Mutating an antibody Fv against a penicillin-binding C-terminal domain-containing protein

The starting design was an antibody Fv with these chains: VH: EVQLQESGPSLVKPSQTLSLTCSVTGDSITKRELSWIRKFPGNKLEYMGYITFSGGTNYHPSLKSRISITRDTSKNQYYLQLNSVTTEDTATYYCASRNGEVWGAGTTVTVSS VL: DIVLTQSPATLSVTPGDSVSLSCRASQSVRESLHWYQQKSHESPRLLIKYADILESGIPSRFSGSGSGTDFTLSINSVETEDFGMYFCQQSSGDPKTFGGGTKLEIK

Its target was a penicillin-binding C-terminal domain-containing protein from Myxococcota, or possibly one domain of it: MPGSIDSNGDIEIICQTAAELAPNKIAKIVFRAWEDAAPPFEIKVWSPSGNVIVERVIRELPTGQPQSPPPIAFSVQRGNYEILVHQIKGSAEGKATLTVT

In silico complex, binder last:
């Protein structure tokens, strides 16, 4: 009933609000970049209908902790959201499917 | 090293369907999105649409009723279909991937009786 | 549709000159503005992503700046290989759109 996320690749994609997702709720996603995967990063999110609803470049990561951006938020409906994060000047990438039932 | 190559007819008659293939080498086609872009006579570029790494599609609204972008992952190929063409569809057609980092060579299609 | 207006339409320069090409969007595209070069009989070549990020393999004489609605591509000391068409493209809104282009030609 809550949302679920399936993340693969060099960059882990995490949905902080997955347990409470439902139509009209807000997904908040972050990613963890390994120490040697430096910014800038590109992040894209596609809606179930194939539209890009997030396209951002992350130019810096906060210091300390596992390197993670401020959460990226978007409203959801029922369906599968595709998420891509990739290192623009390198090869690290992560892919995820966020499912909202 | 990713390479893209368009193929298809160079001449199509009005009212017919334009069908093009984009062949990919050097990468899996499920890795990134693939876009179709065309350049009209007079150097105007139009972003026709794209297909995502999981198969979702996004089309230019003016083309939505007559465009289809598909793929065959076993052949590492993407396809463009544009129905009911007119002479205004005469253009050079490109496939591009990785947010425009990689482009095919382009194929010129003339729509004429 | 977000309209991108490029100016000037044609820019005539001597090799060694430094130039700037303008792209203005009809509404904010934030930083989602990209620059391409296209020479005669070639495919477009990506130069700059996200306003100011230089694509791998592109000479450092190219640079980009701007955000929102006003963007600039700069070429420091134009070389003979730089002549051709330059297009801006936005990815902030659907549909994605291109500008009309600026032709960079030898004076």
């Amino acid at each position: 009933m809550p949302g679920s996320i399936d993340s693969n690749g060099d960059i882990e994609i995490i949905c902080q609000t997955a347990a409470e997702l439902a139509p009209n709720k807000i997904a908040k996603i972050v990613f963890r970049a390994w120490e040697d995967a430096a910014p800038p990063f590109e992040i894209k999110v596609w809606s179930p209908s194939g539209n890009v609803i997030v396209e951002r470049v992350i130019r810096e990561l906060p210091t300390g902790q596992p390197q993670s951006p401020p959460p990226i938020a978007f409203s959801v409906q029922r369906g599968n959201y595709e998420i891509l994060v990739h290192q623009i000047k390198g090869s690290a990438e992560g892919k995820a499917t966020l499912t909202v039932t | 090293e990713v390479q893209l190559q368009e193929s298809g007819p160079s001449l199509v008659k009005p009212s017919q369907t334009l069908s093009l293939t984009c062949s990919v080498t050097g990468d899996s086609i499920t890795k990134r999105e693939l876009s179709w872009i065309r350049k009209f006579p007079g150097n105007k570029l139009e972003y026709m649409g794209y297909i995502t790494f999981s198969g979702g599609t996004n089309y230019h609204p003016s083309l939505k009723s007559r465009i289809s972008i598909t793929r065959d992952t076993s052949k590492n190929q993407y396809y463009l279909q544009l129905n009911s063409v007119t002479t205004e569809d005469t253009a050079t057609y490109y496939c591009a991937s990785r947010n425009g980092e990689v482009w095919g060579a382009g194929t010129t299609v003339t729509v004429s009786s | 549709d977000i309209v991108l207006t490029q100016s000037p339409a044609t820019l005539s320069v001597t090799p060694g000159d430094s130039v700037s090409l303008s792209c203005r969007a009809s509404q904010s595209v934030r930083e989602s503005l990209h620059w391409y070069q296209q020479k005669s009989h070639e495919s477009p070549r990506l130069l700059i992503k996200y306003a100011d990020i230089l694509e791998s393999g592109i000479p450092s004489r190219f640079s980009g700046s701007g955000s929102g609605t006003d963007f600039t591509l700069s070429i420091n000391s134009v070389e003979t290989e730089d002549f051709g068409m330059y297009f801006c493209q936005q990815s902030s809104g659907d549909p994605k759109t291109f500008g009309g282009g600026t032709k960079l030609e030898i004076k």

All structures and outcomes here were model predictions, and experiments might show otherwise. Binder residues carry the prefix H: (heavy) or L: (light), target residues have none, and numbering is sequential along each chain.

The heavy chain lay across the target's strands, with CDR-H2 against Trp46, Glu82 and Lys95, and H:Glu33 forming a salt bridge to Lys44. The light chain covered the adjoining surface. L:Tyr50 rested on Glu42, Glu55, Val57 and Ile88, while L:Glu31 and L:Asp52 paired with Arg59. Each variant was built on and compared with the template, meaning the best design up to that point.

1. H:Phe53Ile in CDR-H2 and L:Ile53Pro in CDR-L2 together scored far below the starting design, which remained the template. The phenylalanine had lain against Trp46, Glu82 and Lys95, and the light-chain isoleucine against Pro40, Arg59 and Ile88. The variant could not be placed reliably, so its contacts were unknown. Proline may have distorted CDR-L2, or the β-branched isoleucine may have fitted CDR-H2 poorly.

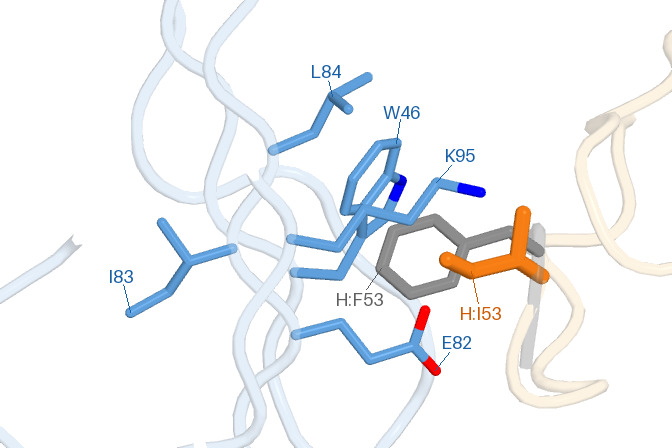
H:Phe53Ile laid onto the earlier pose, with the old side chain gray, the new one orange, and target residues including Trp46, Glu82 and Lys95 blue. Dashes in these pictures mark polar contacts in a single prediction; the text follows the consensus of the predictions, so the two can differ.

2. H:Lys31Ser in CDR-H1 and H:Thr52Ser in CDR-H2 left predicted binding essentially unchanged, and the template stayed. H:Ser31 only grazed Lys95, to which the lysine had made a backbone hydrogen bond. H:Ser52 still met Trp46 but lacked the threonine's hydrogen bond to Glu82. These bonds seemed dispensable here, although a new one from H:Tyr50 to the Val52 backbone may have compensated.

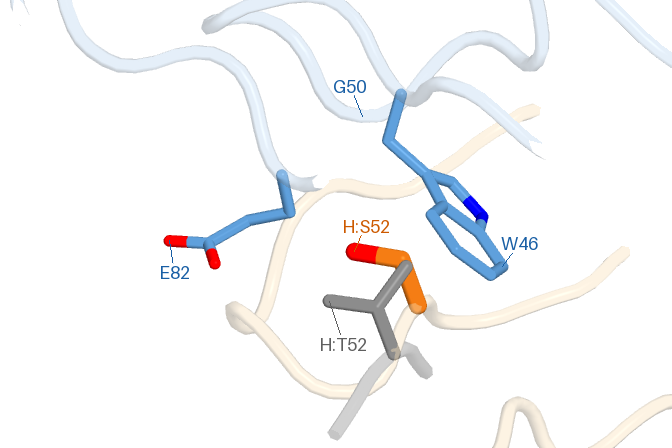
H:Thr52Ser beside target Trp46, Gly50 and Glu82.

3. With H:Arg32Gln in CDR-H1, H:Phe53Glu, and L:Arg30Lys in CDR-L1, predicted affinity decreased, and none was kept. The arginine replacements gave up contact with Leu84 and Arg56, respectively. H:Glu53 formed a salt bridge to Lys95 but no longer touched Trp46 or Glu82. A carboxylate probably suited this partly aromatic, partly acidic patch poorly, though its effect was not isolated.

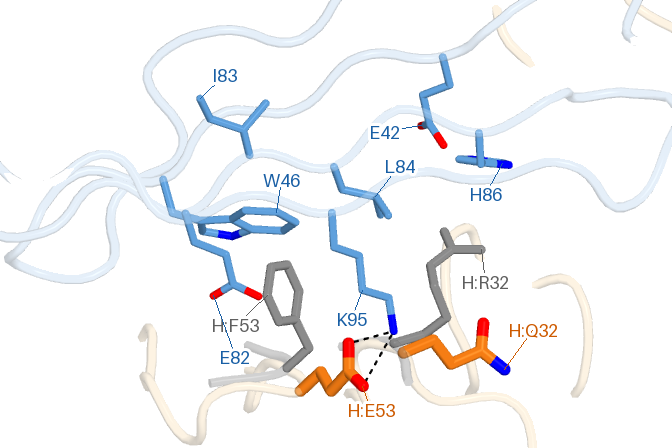
H:Phe53Glu and H:Arg32Gln with target Trp46, Glu82, Leu84 and Lys95.

4. H:Arg32Asn, H:Phe53Met and the CDR-H2 mutation H:Gly56Ala improved predicted binding, and this variant became the template. Methionine, flexible and nonpolar, preserved contact with Trp46 and Lys95. H:Asn32 left Leu84, and H:Ala56 merely brushed the loop from Pro48 to Gly50. New hydrogen bonds joined H:Glu33 to Trp46, H:Tyr50 to the Gly50 backbone and L:Ser32 to Glu55, so the gain may have come from the interface resettling.

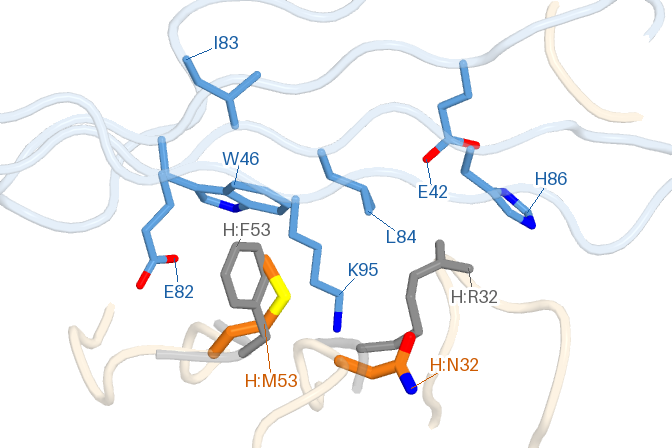
H:Phe53Met and H:Arg32Asn with target Trp46, Glu82, Leu84 and Lys95.

5. The CDR-L1 pair L:Arg30Gln and L:Ser32His was strongly disfavored by the calculation and was dropped. Glutamine removed a positive charge from beside Arg56. Histidine pressed against Glu55 and bonded to its backbone, replacing the serine's hydrogen bond, while L:Tyr50 lost its packing against that glutamate. The rigid imidazole may have intruded on the tyrosine's site.

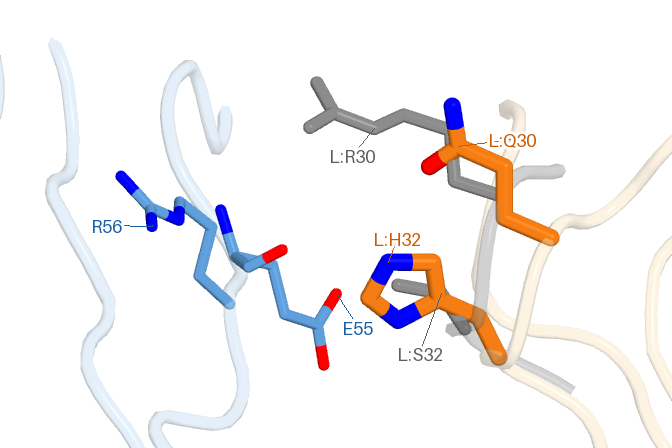
L:Ser32His and L:Arg30Gln near target Glu55 and Arg56.

6. For H:Thr57Ile in CDR-H2 and L:Tyr50Gly in CDR-L2, the predicted effect was large and negative, leaving the template in place. No dependable binding geometry emerged. The threonine had only skimmed Ser49, whereas the tyrosine had covered Glu42, Glu55, Val57 and Ile88 and hydrogen-bonded to Glu55. Removal of its ring and hydroxyl was the likelier cause.

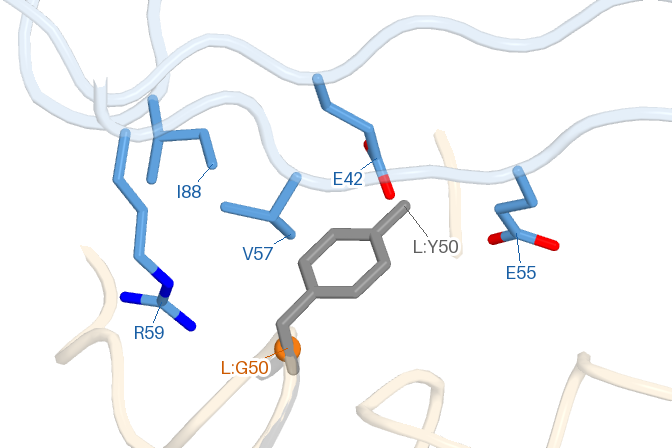
L:Tyr50Gly among target Glu42, Glu55, Val57, Arg59 and Ile88.

7. H:Asn58Tyr in CDR-H2, combined with L:Arg30Gln, scored about level with the template and was not adopted. The tyrosine made only glancing contact with Gly50 and Asn51, losing the asparagine's hydrogen bond to Asn51, while H:Thr52 gained one to Glu82. L:Gln30 again made no lasting contact. Its tolerance here pointed toward the histidine as the problem in variant 5.

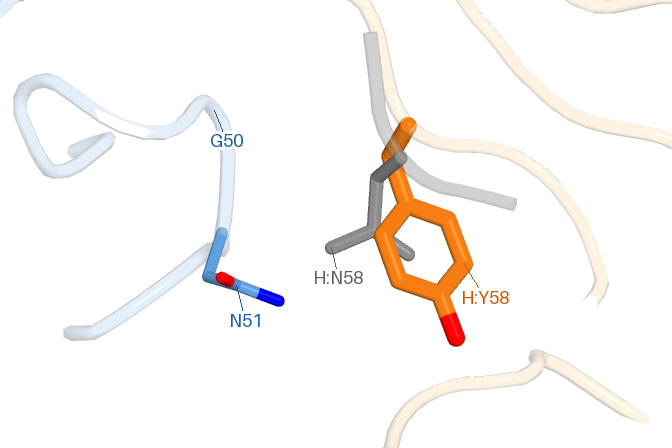
H:Asn58Tyr next to target Gly50 and Asn51.

8. L:Ser32Lys and the CDR-L2 mutation L:Glu55Met increased predicted affinity, and both entered the template. The lysine traded the serine's hydrogen bond for packing against target Glu55, bringing positive charge to an acidic patch. L:Met55 reached the nonpolar Ile88, whereas L:Glu55 had lacked a stable target partner. In CDR-H3, H:Asn99 gained contacts with Glu42 and Glu55. Either mutation could have contributed.

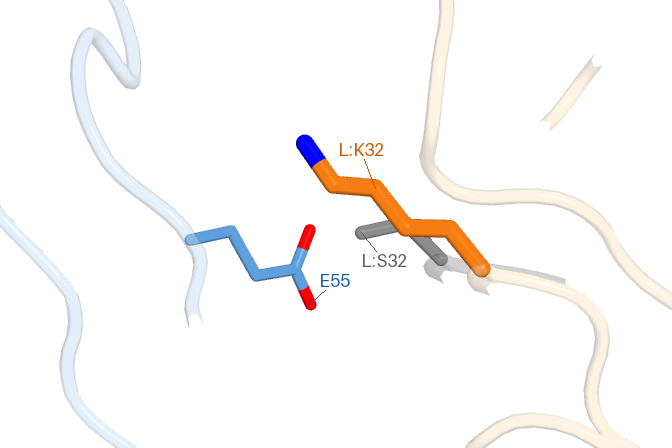
L:Ser32Lys with target Glu55.

9. H:Tyr50Lys and H:Ser54Val, both in CDR-H2, reduced predicted binding and were set aside. Lysine lost the tyrosine's hydrogen bond to the Gly50 backbone, and valine scarcely reached Glu82, where serine had rested. H:Thr52 also came away from Trp46, and H:Asn58 lost its bond to Asn51, suggesting that the whole loop had loosened.

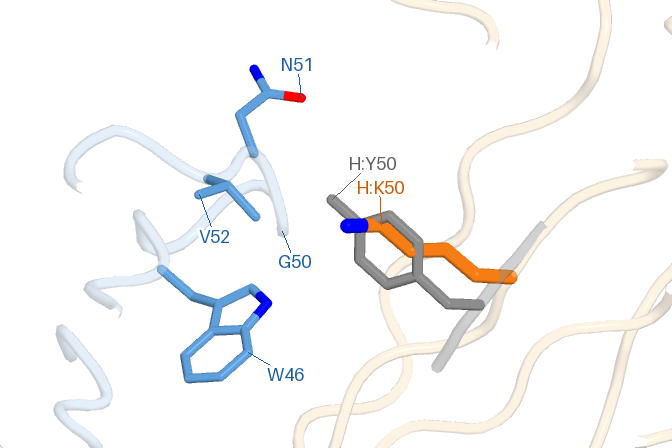
H:Tyr50Lys near target Trp46, Gly50, Asn51 and Val52.

10. The reversions H:Met53Phe and L:Lys32Ser had a roughly neutral predicted effect, so the template kept methionine and lysine. Phenylalanine covered Trp46, Glu82 and Lys95 as methionine had, and added Ile83. Serine recovered its hydrogen bond to Glu55 as H:Asn99 lost its own. Unless opposing effects cancelled, the gains in variants 4 and 8 probably owed more to their other mutations.

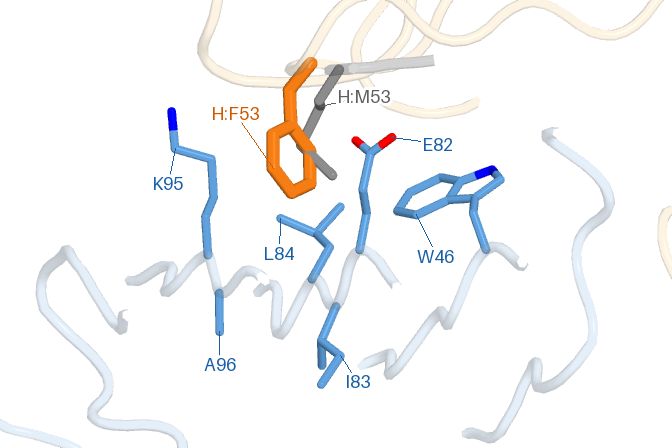
H:Met53Phe with target Trp46, Glu82, Ile83 and Lys95.

11. When H:Glu33Leu in CDR-H1 was paired with the framework mutation L:Lys49Asn, predicted affinity decreased sharply, and neither was retained. The glutamate had formed a salt bridge to Lys44 and a hydrogen bond to Trp46, and the lysine a salt bridge to Glu42. The variant's placement was too uncertain to assign contacts. Loss of complementary charge was a plausible cause, but each mutation's share was unknown.

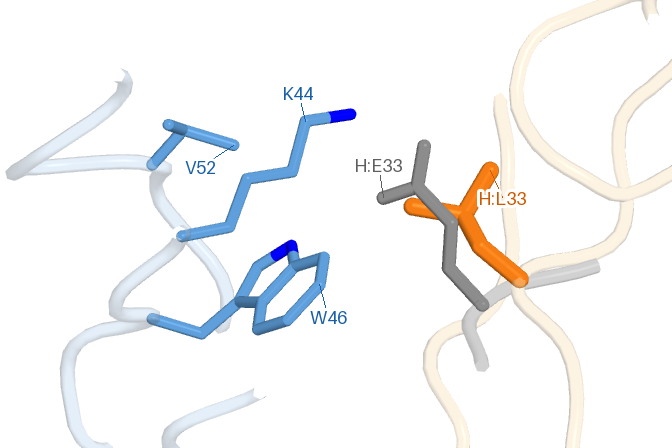
H:Glu33Leu beside target Lys44, Trp46 and Val52.

12. H:Ala56Leu with the CDR-L2 mutations L:Tyr50Asn and L:Leu54Glu scored far below the template and was discarded. L:Asn50 kept Val57 and the backbone bond to Arg59 but lost Glu42, Glu55 and Ile88. L:Glu54 preserved the backbone bond to Lys89. H:Leu56 settled against Ser49 and Gly50, while neighboring hydrogen bonds to that target loop disappeared. As in variant 6, the missing tyrosine was the leading suspect.

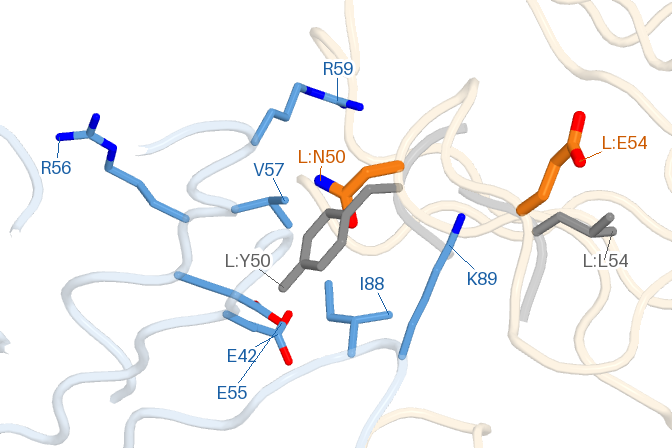
L:Tyr50Asn and L:Leu54Glu with target Glu42, Glu55, Val57, Arg59, Ile88 and Lys89.

13. H:Ser54Leu and L:Arg30Asp were favored by the calculation and formed the new template. Leucine lay against Glu82 as serine had, and both it and H:Met53 gained backbone hydrogen bonds to that residue, suggesting a better-seated loop. Neither arginine nor aspartate at L:30 held a steady contact at this stage, although a negative charge might have helped at a distance from Arg56.

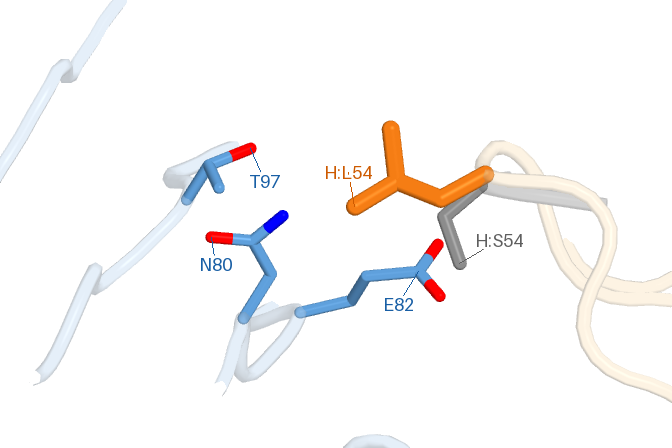
H:Ser54Leu near target Asn80, Glu82 and Thr97.

14. For H:Thr52Gly with H:Arg98Ile in CDR-H3, the predicted effect was negative, and the template stood. Glycine lost the threonine's packing against Trp46, which serine had preserved in variant 2, along with its bond to Glu82. H:98 was marginal in either form, skimming His86, Gly90 and Glu93 before and Lys44 afterward. The salt bridge from H:Glu33 to Lys44 also disappeared, so either mutation may have unsettled its neighbors.

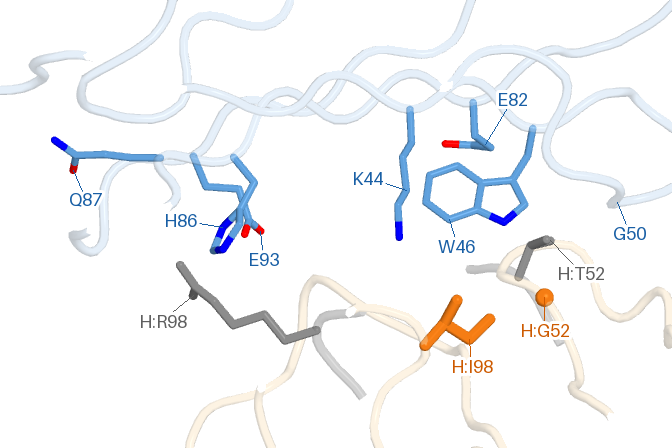
H:Thr52Gly and H:Arg98Ile with target Lys44, Trp46, Glu82 and His86.

15. H:Tyr50Phe and H:Leu54Lys reduced predicted binding and were not carried forward. Phenylalanine stayed on Trp46 and reached Val52 but, lacking the hydroxyl, lost the hydrogen bond to the Gly50 backbone. Lysine reproduced the leucine's contacts with Glu82. The lost bond offered the simplest explanation, consistent with variant 9, although both variants also changed H:54.

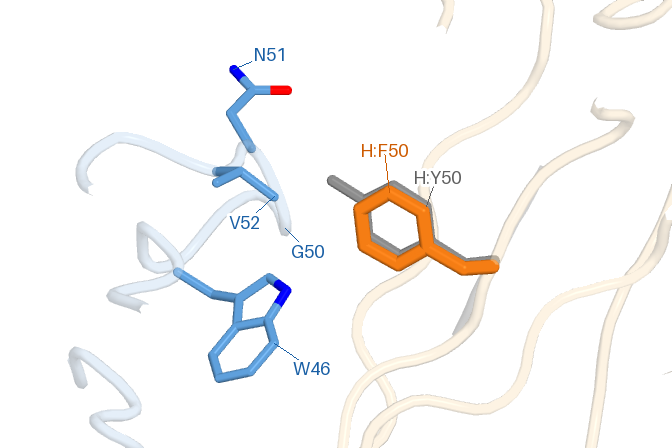
H:Tyr50Phe near target Trp46, Gly50, Asn51 and Val52.

The best design overall was variant 13, which scored far above the start and had a confidently predicted interface. It carried H:Arg32Asn, H:Phe53Met, H:Ser54Leu, H:Gly56Ala, L:Arg30Asp, L:Ser32Lys and L:Glu55Met.

Its chains were: VH: EVQLQESGPSLVKPSQTLSLTCSVTGDSITKNELSWIRKFPGNKLEYMGYITMLGATNYHPSLKSRISITRDTSKNQYYLQLNSVTTEDTATYYCASRNGEVWGAGTTVTVSS VL: DIVLTQSPATLSVTPGDSVSLSCRASQSVDEKLHWYQQKSHESPRLLIKYADILMSGIPSRFSGSGSGTDFTLSINSVETEDFGMYFCQQSSGDPKTFGGGTKLEIK

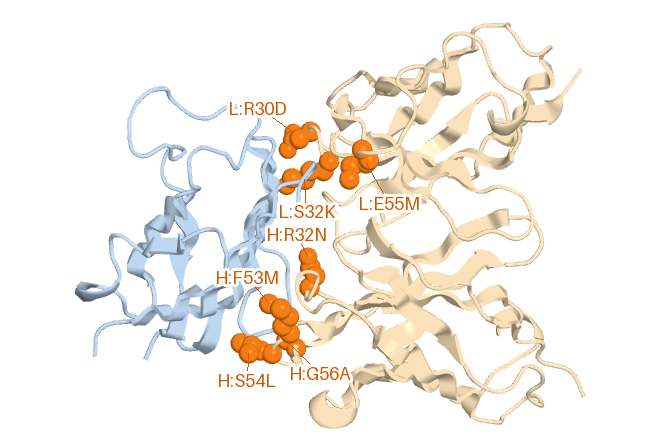
The final complex, with the target pale blue, the binder pale orange and side chains that differ from the start as orange spheres.

Because mutations were always combined, the target's preferences at single positions remained inferences. Around Trp46 and Glu82, the predictions favored tyrosine at H:50 to bond with the Gly50 backbone, threonine or serine at H:52, methionine or phenylalanine at H:53, and leucine at H:54. On the adjoining surface, they favored tyrosine at L:50 across Glu42, Glu55 and Val57, nonpolar L:Ile53 and L:Met55 against Ile88, and serine or lysine at L:32. The favored designs also matched the target's charges, with H:Glu33 facing Lys44, L:Lys49 facing Glu42, and L:Glu31 and L:Asp52, which were never varied, facing Arg59.

H:31, H:58 and L:30 appeared more tolerant of change. The predictions disfavored variants that replaced either tyrosine, neutralized H:Glu33 and L:Lys49 together, or placed glycine at H:52, glutamate at H:53, histidine at L:32 or proline at L:53.